# Tuning a minibinder against L-rhamnose mutarotase, side chain by side chain

A phenylalanine stands out from a strand of bacterial L-rhamnose mutarotase, and the starting minibinder, 89 residues long, surrounds it with aromatic and aliphatic side chains. All structures and binding outcomes here come from calculation, not experiment.

Target sequence: MKRFAFIFRIKPELKNEYKKAHDEIWPDMAQAIRESGIRNYSIFFRKDGTLFAYLEAEDPEKSFEYIGKQEVNERWQKAMDKYFIKEDPQILGYQAIYM

Starting binder: DDEDEDEFEYTRINDGKVEAKIKFTKDEIIVTYGDKEYRVPRSPNEEDNLLKAIVTYALLRADEEEEIDKIIEKILVSNYLKKVKIPFI

Computed backbone of the complex, before any changes:
């Protein structure tokens, strides 16, 4: 099991709406994430629009590939697009060192 | 000073029910996981502070709090930060 984390930014004025969308994540989107092998996924929200997310998976790259092929994820990304800061999003990925 | 305090809100997706908290104060990063708490120093570099927060969270939830300081030091020296595309955020 590997620990994976990433940092990204959203529009600070839409933070509450973005969090609500994830609190009420579509059941079929949550299912696709679960089927990918991702477990223990959390998103932490700072008031300035900076977020970091944490997840666990045996093979994060394989899990991301699986999700990227899912039709529900295409619809999810379109629904989430309005929250992101265009042109210069710093989507940063960390792979936790083995512990 | 309370003006520098910043408590993260969070959401869980396909995760357990243990409550967690991450808070930035003027001088510290304070992480709780269930009944456990760990504090690490805050630095001027906010990217470093985000890395500190997530390592502290990961190790505290794994019941490995004695390793937190060593792992933070190794990760900050290595600077394993890369741009990636995440398909499901």
């Amino acid at each position: 099991m590997k620990r994976f984390a990433f940092i990204f930014r959203i529009k600070p004025e839409l933070k509450n709406e973005y969090k609500k969308a994830h609190d009420e994540i579509w059941p079929d989107m949550a299912q696709a994430i679960r089927e990918s092998g991702i477990r223990n996924y959390s998103i932490f929200f700072r008031k300035d629009g900076t977020l970091f997310a944490y997840l666990e998976a045996e093979d994060p790259e394989k899990s991301f590939e699986y999700i990227g092929k899912q039709e529900v994820n295409e619809r999810w990304q379109k629904a989430m697009d309005k929250y992101f800061i265009k042109e210069d999003p710093q989507i940063l990925g960390y792979q936790a060192i083995y512990m | 000073d309370d003006e520098d305090e910043d408590e993260f809100e969070y959401t869980r997706i396909n995760d357990g029910k243990v409550e967690a908290k991450i808070k930035f104060t003027k001088d510290e990063i304070i992480v709780t996981y269930g009944d456990k708490e760990y504090r690490v120093p805050r630095s001027p570099n906010e990217e470093d502070n985000l890395l500190k927060a997530i390592v502290t969270y990961a190790l505290l939830r794994a019941d490995e709090e004695e390793e937190i300081d060593k792992i933070i030091e190794k990760i900050l020296v290595s600077n394993y930060l890369k741009k990636v595309k995440i398909p499901f955020i």

That phenylalanine is the target's Phe44. The binder's first strand pairs with the strand carrying it, while the binder's first helix covers the target's nearby Phe52 and Tyr54. Each step changes the current lead, initially the starting binder, and is compared with it.

## Step 1: Glu64Asn and Ile89Val

With Glu64Asn and Ile89Val, predicted affinity holds steady. Position 64, in the second helix, goes from grazing the target to having no lasting contact. At the binder's tip, valine keeps isoleucine's packing against the target's Phe6, Phe8 and Phe84. Neither change is kept.

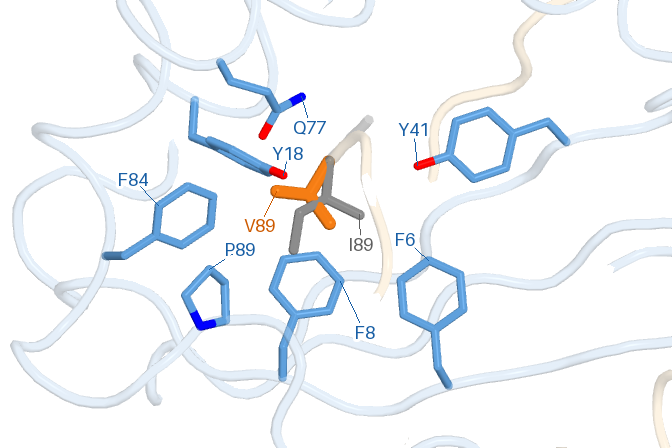
Ile89Val near the target's Phe6, Phe8 and Phe84, with the old side chain gray, the new one orange and target residues blue. Here and below, any dashes link polar atoms that lie close in one sampled model; a bond that most other predictions lack is treated as absent in the text.

## Step 2: Ile89Trp

Ile89Trp leaves computed binding about level and is dropped. The larger ring still meets the target's Phe8 and Phe84 but not Phe6, and its backbone hydrogen-bonds to Tyr18 and His22. This terminal position seems to tolerate hydrophobic side chains of very different sizes.

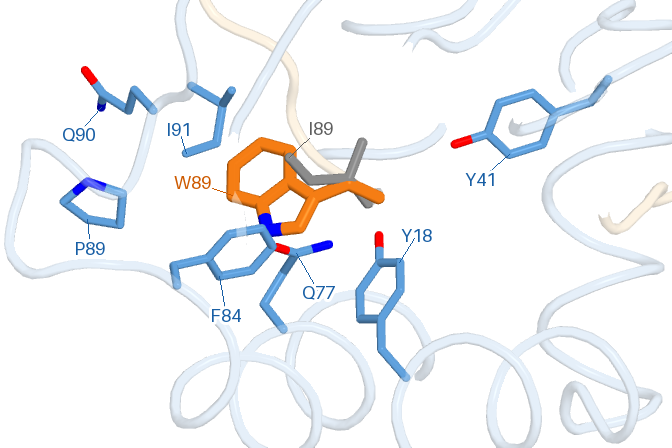
Ile89Trp near the target's Tyr18 and Phe84.

## Step 3: Tyr57Met and Lys83Tyr

Tyr57Met with Lys83Tyr is strongly disfavored by the calculation and is discarded. In the first helix, Tyr57 lies against the target's Phe44 and Tyr54, whereas methionine reaches only Phe44. Tyr83, on a late strand, gains a hydrogen bond to the target's Gln90. Lost aromatic packing is a plausible cause, though neither change is tested alone.

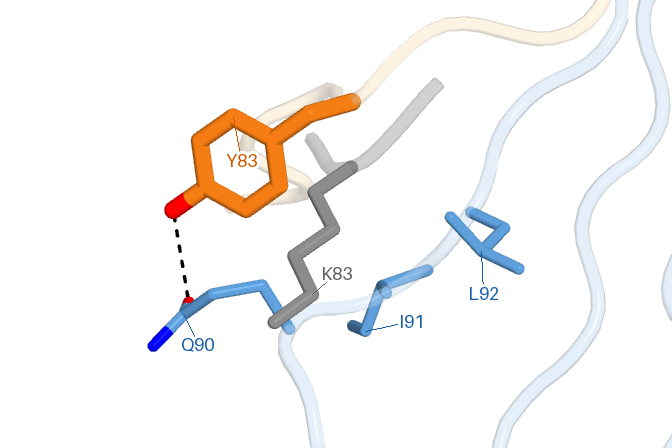
Lys83Tyr beside the target's Gln90, Ile91 and Leu92.

## Step 4: Glu9Gln and Phe88Leu

The predicted effect of Glu9Gln and Phe88Leu is neutral, so the lead stands. On the first strand, glutamine replaces a salt bridge to the target's Lys15 with a hydrogen bond. In the tail, Leu88 leaves the target's Ile33, Tyr41 and Phe64 for another hydrophobic patch around Phe6, Phe8 and Phe84.

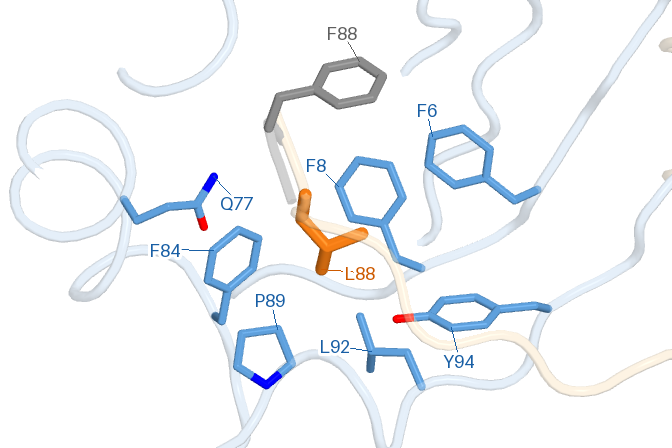
Phe88Leu near the target's Phe6, Phe8 and Phe84.

## Step 5: Glu9Asp

Glu9Asp raises predicted affinity, and this design becomes the current lead. Aspartate keeps the salt bridge to the target's Lys15, the contact with Lys19 and the backbone pairing with Phe45, and it now also packs against Phe45. The shorter acid may sit more snugly, although contacts of binder residues 12 to 14 shift too.

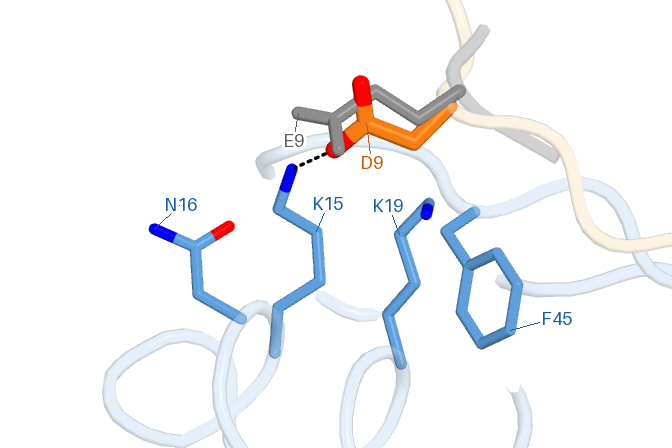
Glu9Asp among the target's Lys15, Lys19 and Phe45.

## Step 6: Arg12Leu and Ala58Gln

Computed binding goes down with Arg12Leu and Ala58Gln, and both are dropped. On the first strand, leucine cannot make arginine's hydrogen bonds to the target's Asn40 and Ser42. Gln58, in the first helix, meets the target's Tyr54 and Met99 as alanine does, but needs more room. Either could be responsible.

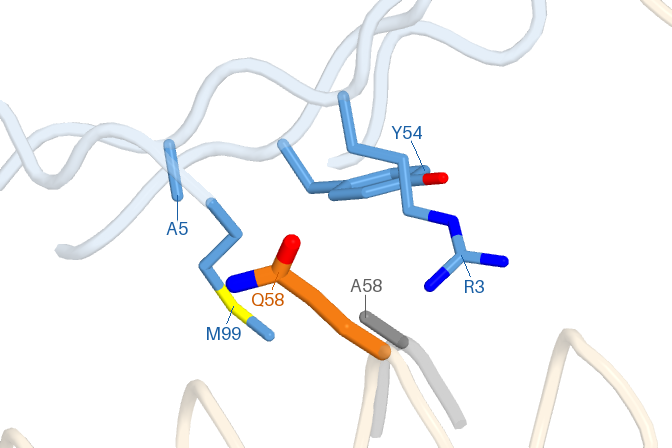
Ala58Gln near the target's Tyr54 and Met99.

## Step 7: Asn14Ser and Lys82Glu

For Asn14Ser with Lys82Glu, predicted affinity is lower, and the lead stays. In the loop after the first strand, serine retains hydrogen bonds to the target's backbone at Asn40 and Tyr41 but loses Ile38 and Arg39, perhaps for lack of reach. Strand residue Glu82 gains backbone pairing with the target's Ala96. The changes' separate effects are unknown.

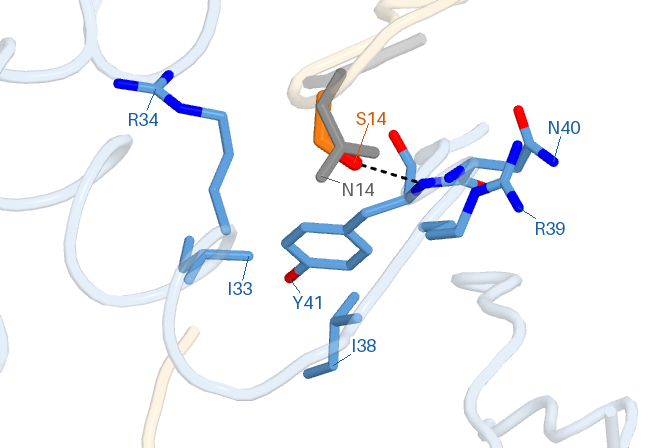
Asn14Ser beside the target's Ile38, Arg39, Asn40 and Tyr41.

## Step 8: Arg61Gln

Arg61Gln makes little difference to predicted affinity and is not kept. In the first helix, arginine forms a salt bridge with the target's Glu56 and rests on Asn40, while glutamine only brushes them. The charge pair appears dispensable.

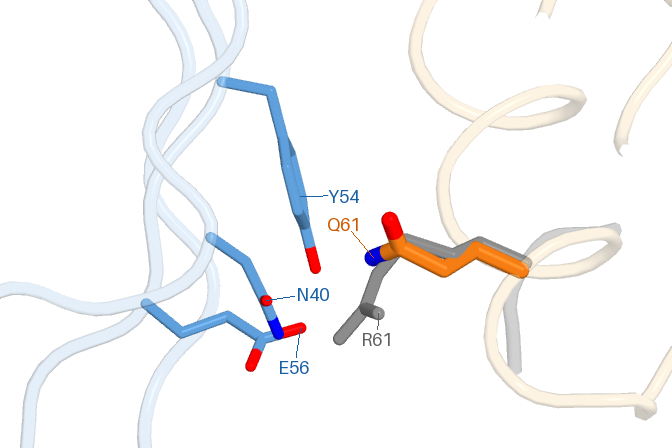
Arg61Gln near the target's Asn40, Tyr54 and Glu56.

## Step 9: Phe8Leu

Computed binding is essentially unchanged by Phe8Leu, so the lead keeps phenylalanine. From the loop before the first strand, both side chains contact the target's Phe44, Phe45, Arg46 and Phe52. Hydrophobic bulk seems sufficient here, with or without a ring.

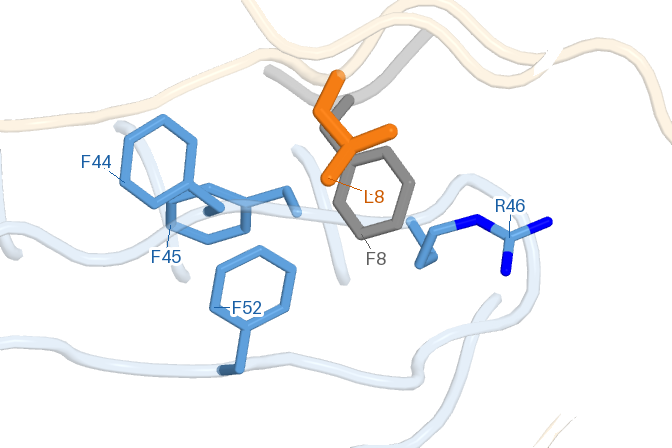
Phe8Leu against the target's Phe44, Phe45, Arg46 and Phe52.

## Step 10: Ala20Glu

The predicted effect of Ala20Glu is negative, and it is discarded. This second-strand position packs against the target's Phe44 before and after, and glutamate adds a hydrogen bond to Ser42. That bond may not repay the cost of placing a charge beside the ring.

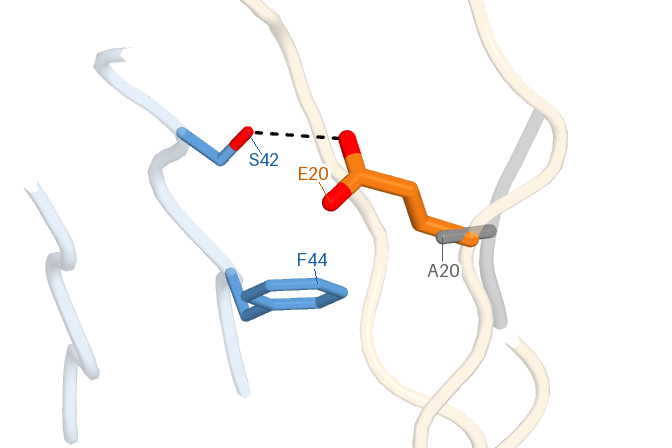
Ala20Glu beside the target's Ser42 and Phe44.

## Step 11: Lys83Leu

Lys83Leu is neither favored nor disfavored by the calculation, and the lead stands. Lysine lies against the target's Leu92, which leucine hardly reaches, suggesting that this side chain contributes little.

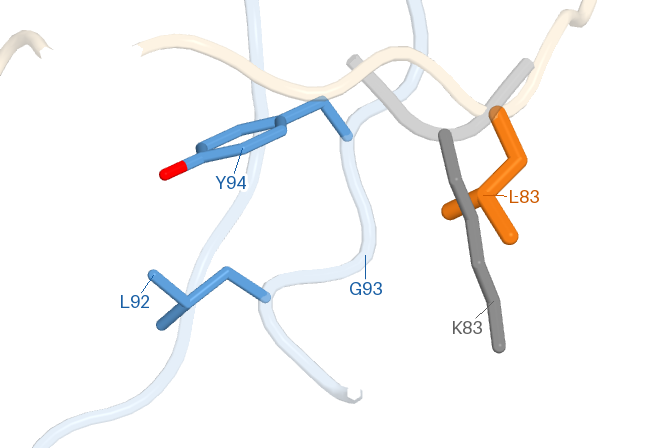
Lys83Leu near the target's Leu92, Gly93 and Tyr94.

## Step 12: Ala20Thr and Arg61Gln

Predicted affinity increases with Ala20Thr and Arg61Gln, making this the current lead. Threonine keeps alanine's contact with the target's Phe44, and Gln61 now hydrogen-bonds to the target's Asn40 and Glu56. Since Arg61Gln alone was neutral, the gain probably involves Thr20, by itself or in concert with Gln61. Compact and uncharged, threonine may fill the space beside the ring without glutamate's penalty.

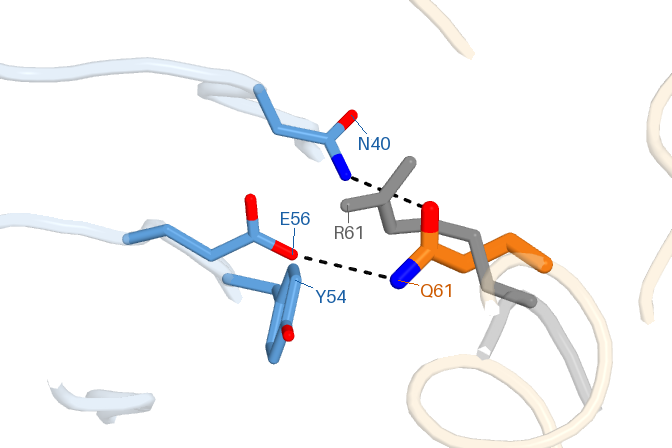
Arg61Gln among the target's Asn40, Tyr54 and Glu56.

## Step 13: Ala58Met and Leu81Val

Ala58Met with Leu81Val lowers computed binding, and neither is kept. Methionine extends beyond the target's Tyr54 to Arg3 and Ala96, but the binder's Ile54 loses contact with the target's Ala5, hinting at crowding. Loop residue 81 packs against the target's Tyr94 as either leucine or valine.

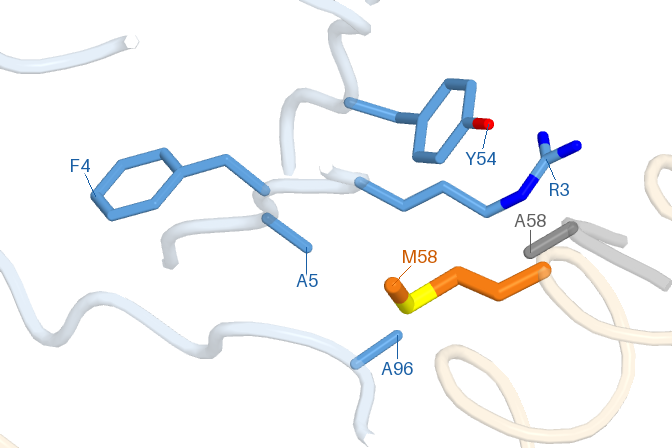
Ala58Met near the target's Arg3, Tyr54 and Ala96.

## Step 14: Asp9Glu and Ile75Val

Asp9Glu and Ile75Val leave predicted affinity about where it was, and the lead stays. Glutamate matches aspartate's contacts with the target's Lys15, Lys19 and Phe45. Position 75, in the second helix, goes from no lasting contact to grazing the target's Tyr94. Aspartate's earlier advantage may therefore depend on context.

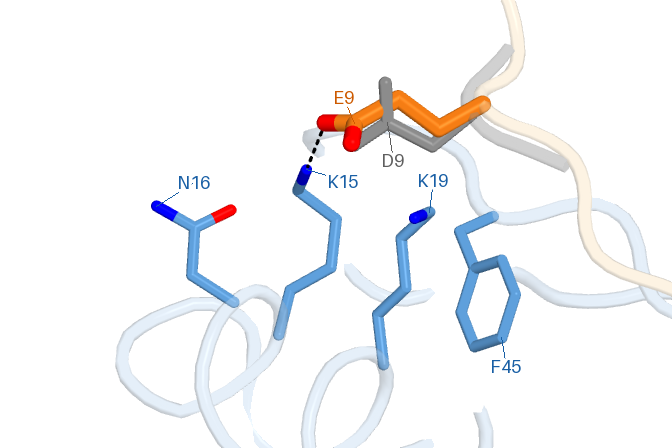
Asp9Glu among the target's Lys15, Lys19 and Phe45.

## Step 15: Ala58Met

On its own, Ala58Met is disfavored by the calculation and is dropped. Methionine again adds the target's Arg3 and Ala96 to alanine's contact with Tyr54. Meanwhile the binder's Ile54 leaves the target's Ala5, and the binder's Tyr57 loses its hydrogen bond to the target's Ser42. A long side chain may keep the helix from seating, which would also fit the glutamine result in step 6.

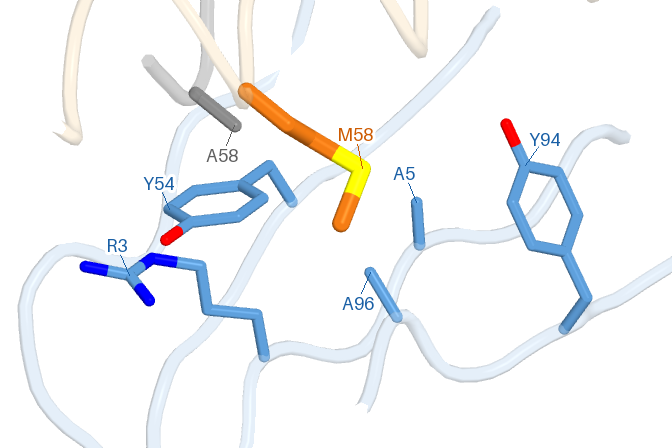
Ala58Met near the target's Arg3, Ala5, Tyr54 and Ala96.

## Step 16: Phe88His

Phe88His has no clear predicted effect and is not kept. In the current lead, Phe88 only skims the target's Trp76 and Gln77. Histidine settles among the target's Phe8, Met80 and Phe84 and hydrogen-bonds to Tyr18. These added contacts bring no evident benefit, perhaps because the tail is mobile.

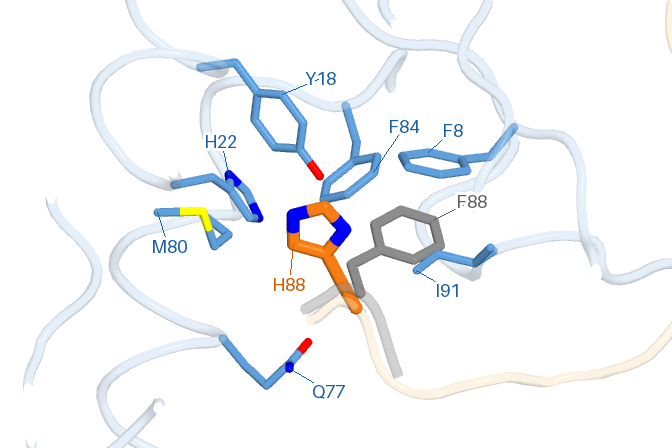
Phe88His among the target's Phe8, Tyr18, Met80 and Phe84.

## Step 17: Asp9Gln and Ile13Leu

Predicted affinity decreases with Asp9Gln and Ile13Leu, so both are discarded. Gln9 trades the salt bridge to the target's Lys15 for a hydrogen bond. Loop residue Leu13 keeps isoleucine's contacts with the target's His22, Ile25 and Tyr41. Because glutamine at position 9 was tolerated in step 4, the lost charge is an uncertain explanation, and leucine's different branching could matter.

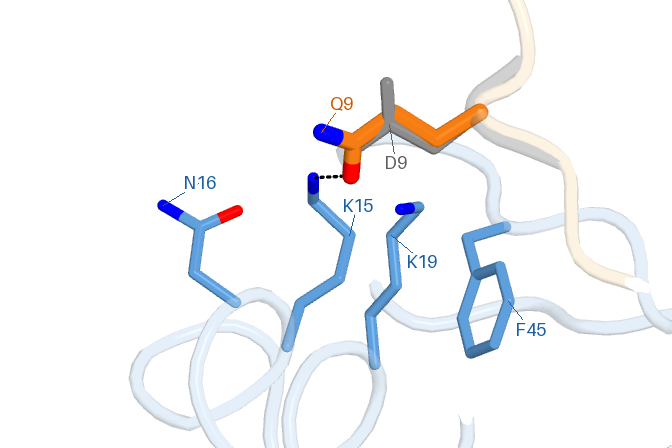
Asp9Gln beside the target's Lys15, Lys19 and Phe45.

## Step 18: Lys83Glu

Computed binding barely moves with Lys83Glu, and the lead stands. Lysine packs against the target's Gln90 and Leu92, whereas glutamate merely brushes Ile91 and Tyr94. Neither has a charged partner on the target, which may explain why the reversal is tolerated.

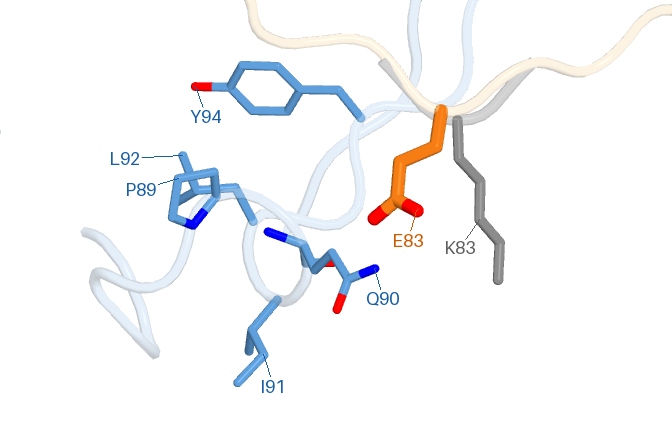
Lys83Glu near the target's Gln90, Ile91, Leu92 and Tyr94.

## What this target wants from a binder

The best design comes from step 12 and carries Glu9Asp, Ala20Thr and Arg61Gln. Its predicted affinity is much higher than the starting binder's, and its interface is modelled with confidence.

Final binder: DDEDEDEFDYTRINDGKVETKIKFTKDEIIVTYGDKEYRVPRSPNEEDNLLKAIVTYALLQADEEEEIDKIIEKILVSNYLKKVKIPFI

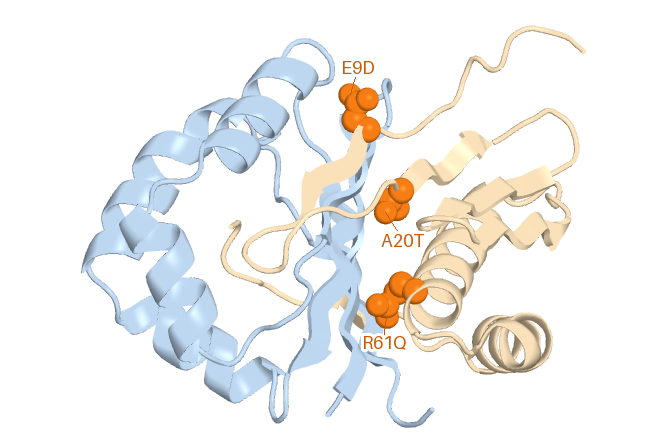
The final complex, with the target pale blue, the binder pale orange and the changed side chains as orange spheres.

The predictions favor a binder that pairs its backbone with the target's Tyr41, Ile43 and Phe45, and again with Ile91 and Gly93. Hydrophobic side chains at binder positions 8, 22, 50, 54 and 57 cover the target's Phe44, Phe52 and Tyr54. Leucine can replace phenylalanine at position 8, but tyrosine is the safer choice at 57.

Around that core, the calculation favors an acid at binder position 9 facing the target's Lys15, a compact, uncharged threonine at 20, and alanine at 58. Hydrogen-bonding side chains at 12, 14 and 61 suit the target's polar rim around Asn40, though the evidence for them comes from paired changes.

Binder positions 88 and 89 tolerate the substitutions tried without predicted gain, and 83 accepts leucine or glutamate. The clearest things to avoid are glutamate at 20 and a long side chain at 58, where Glu20 and Met58 each add contacts yet lower predicted affinity.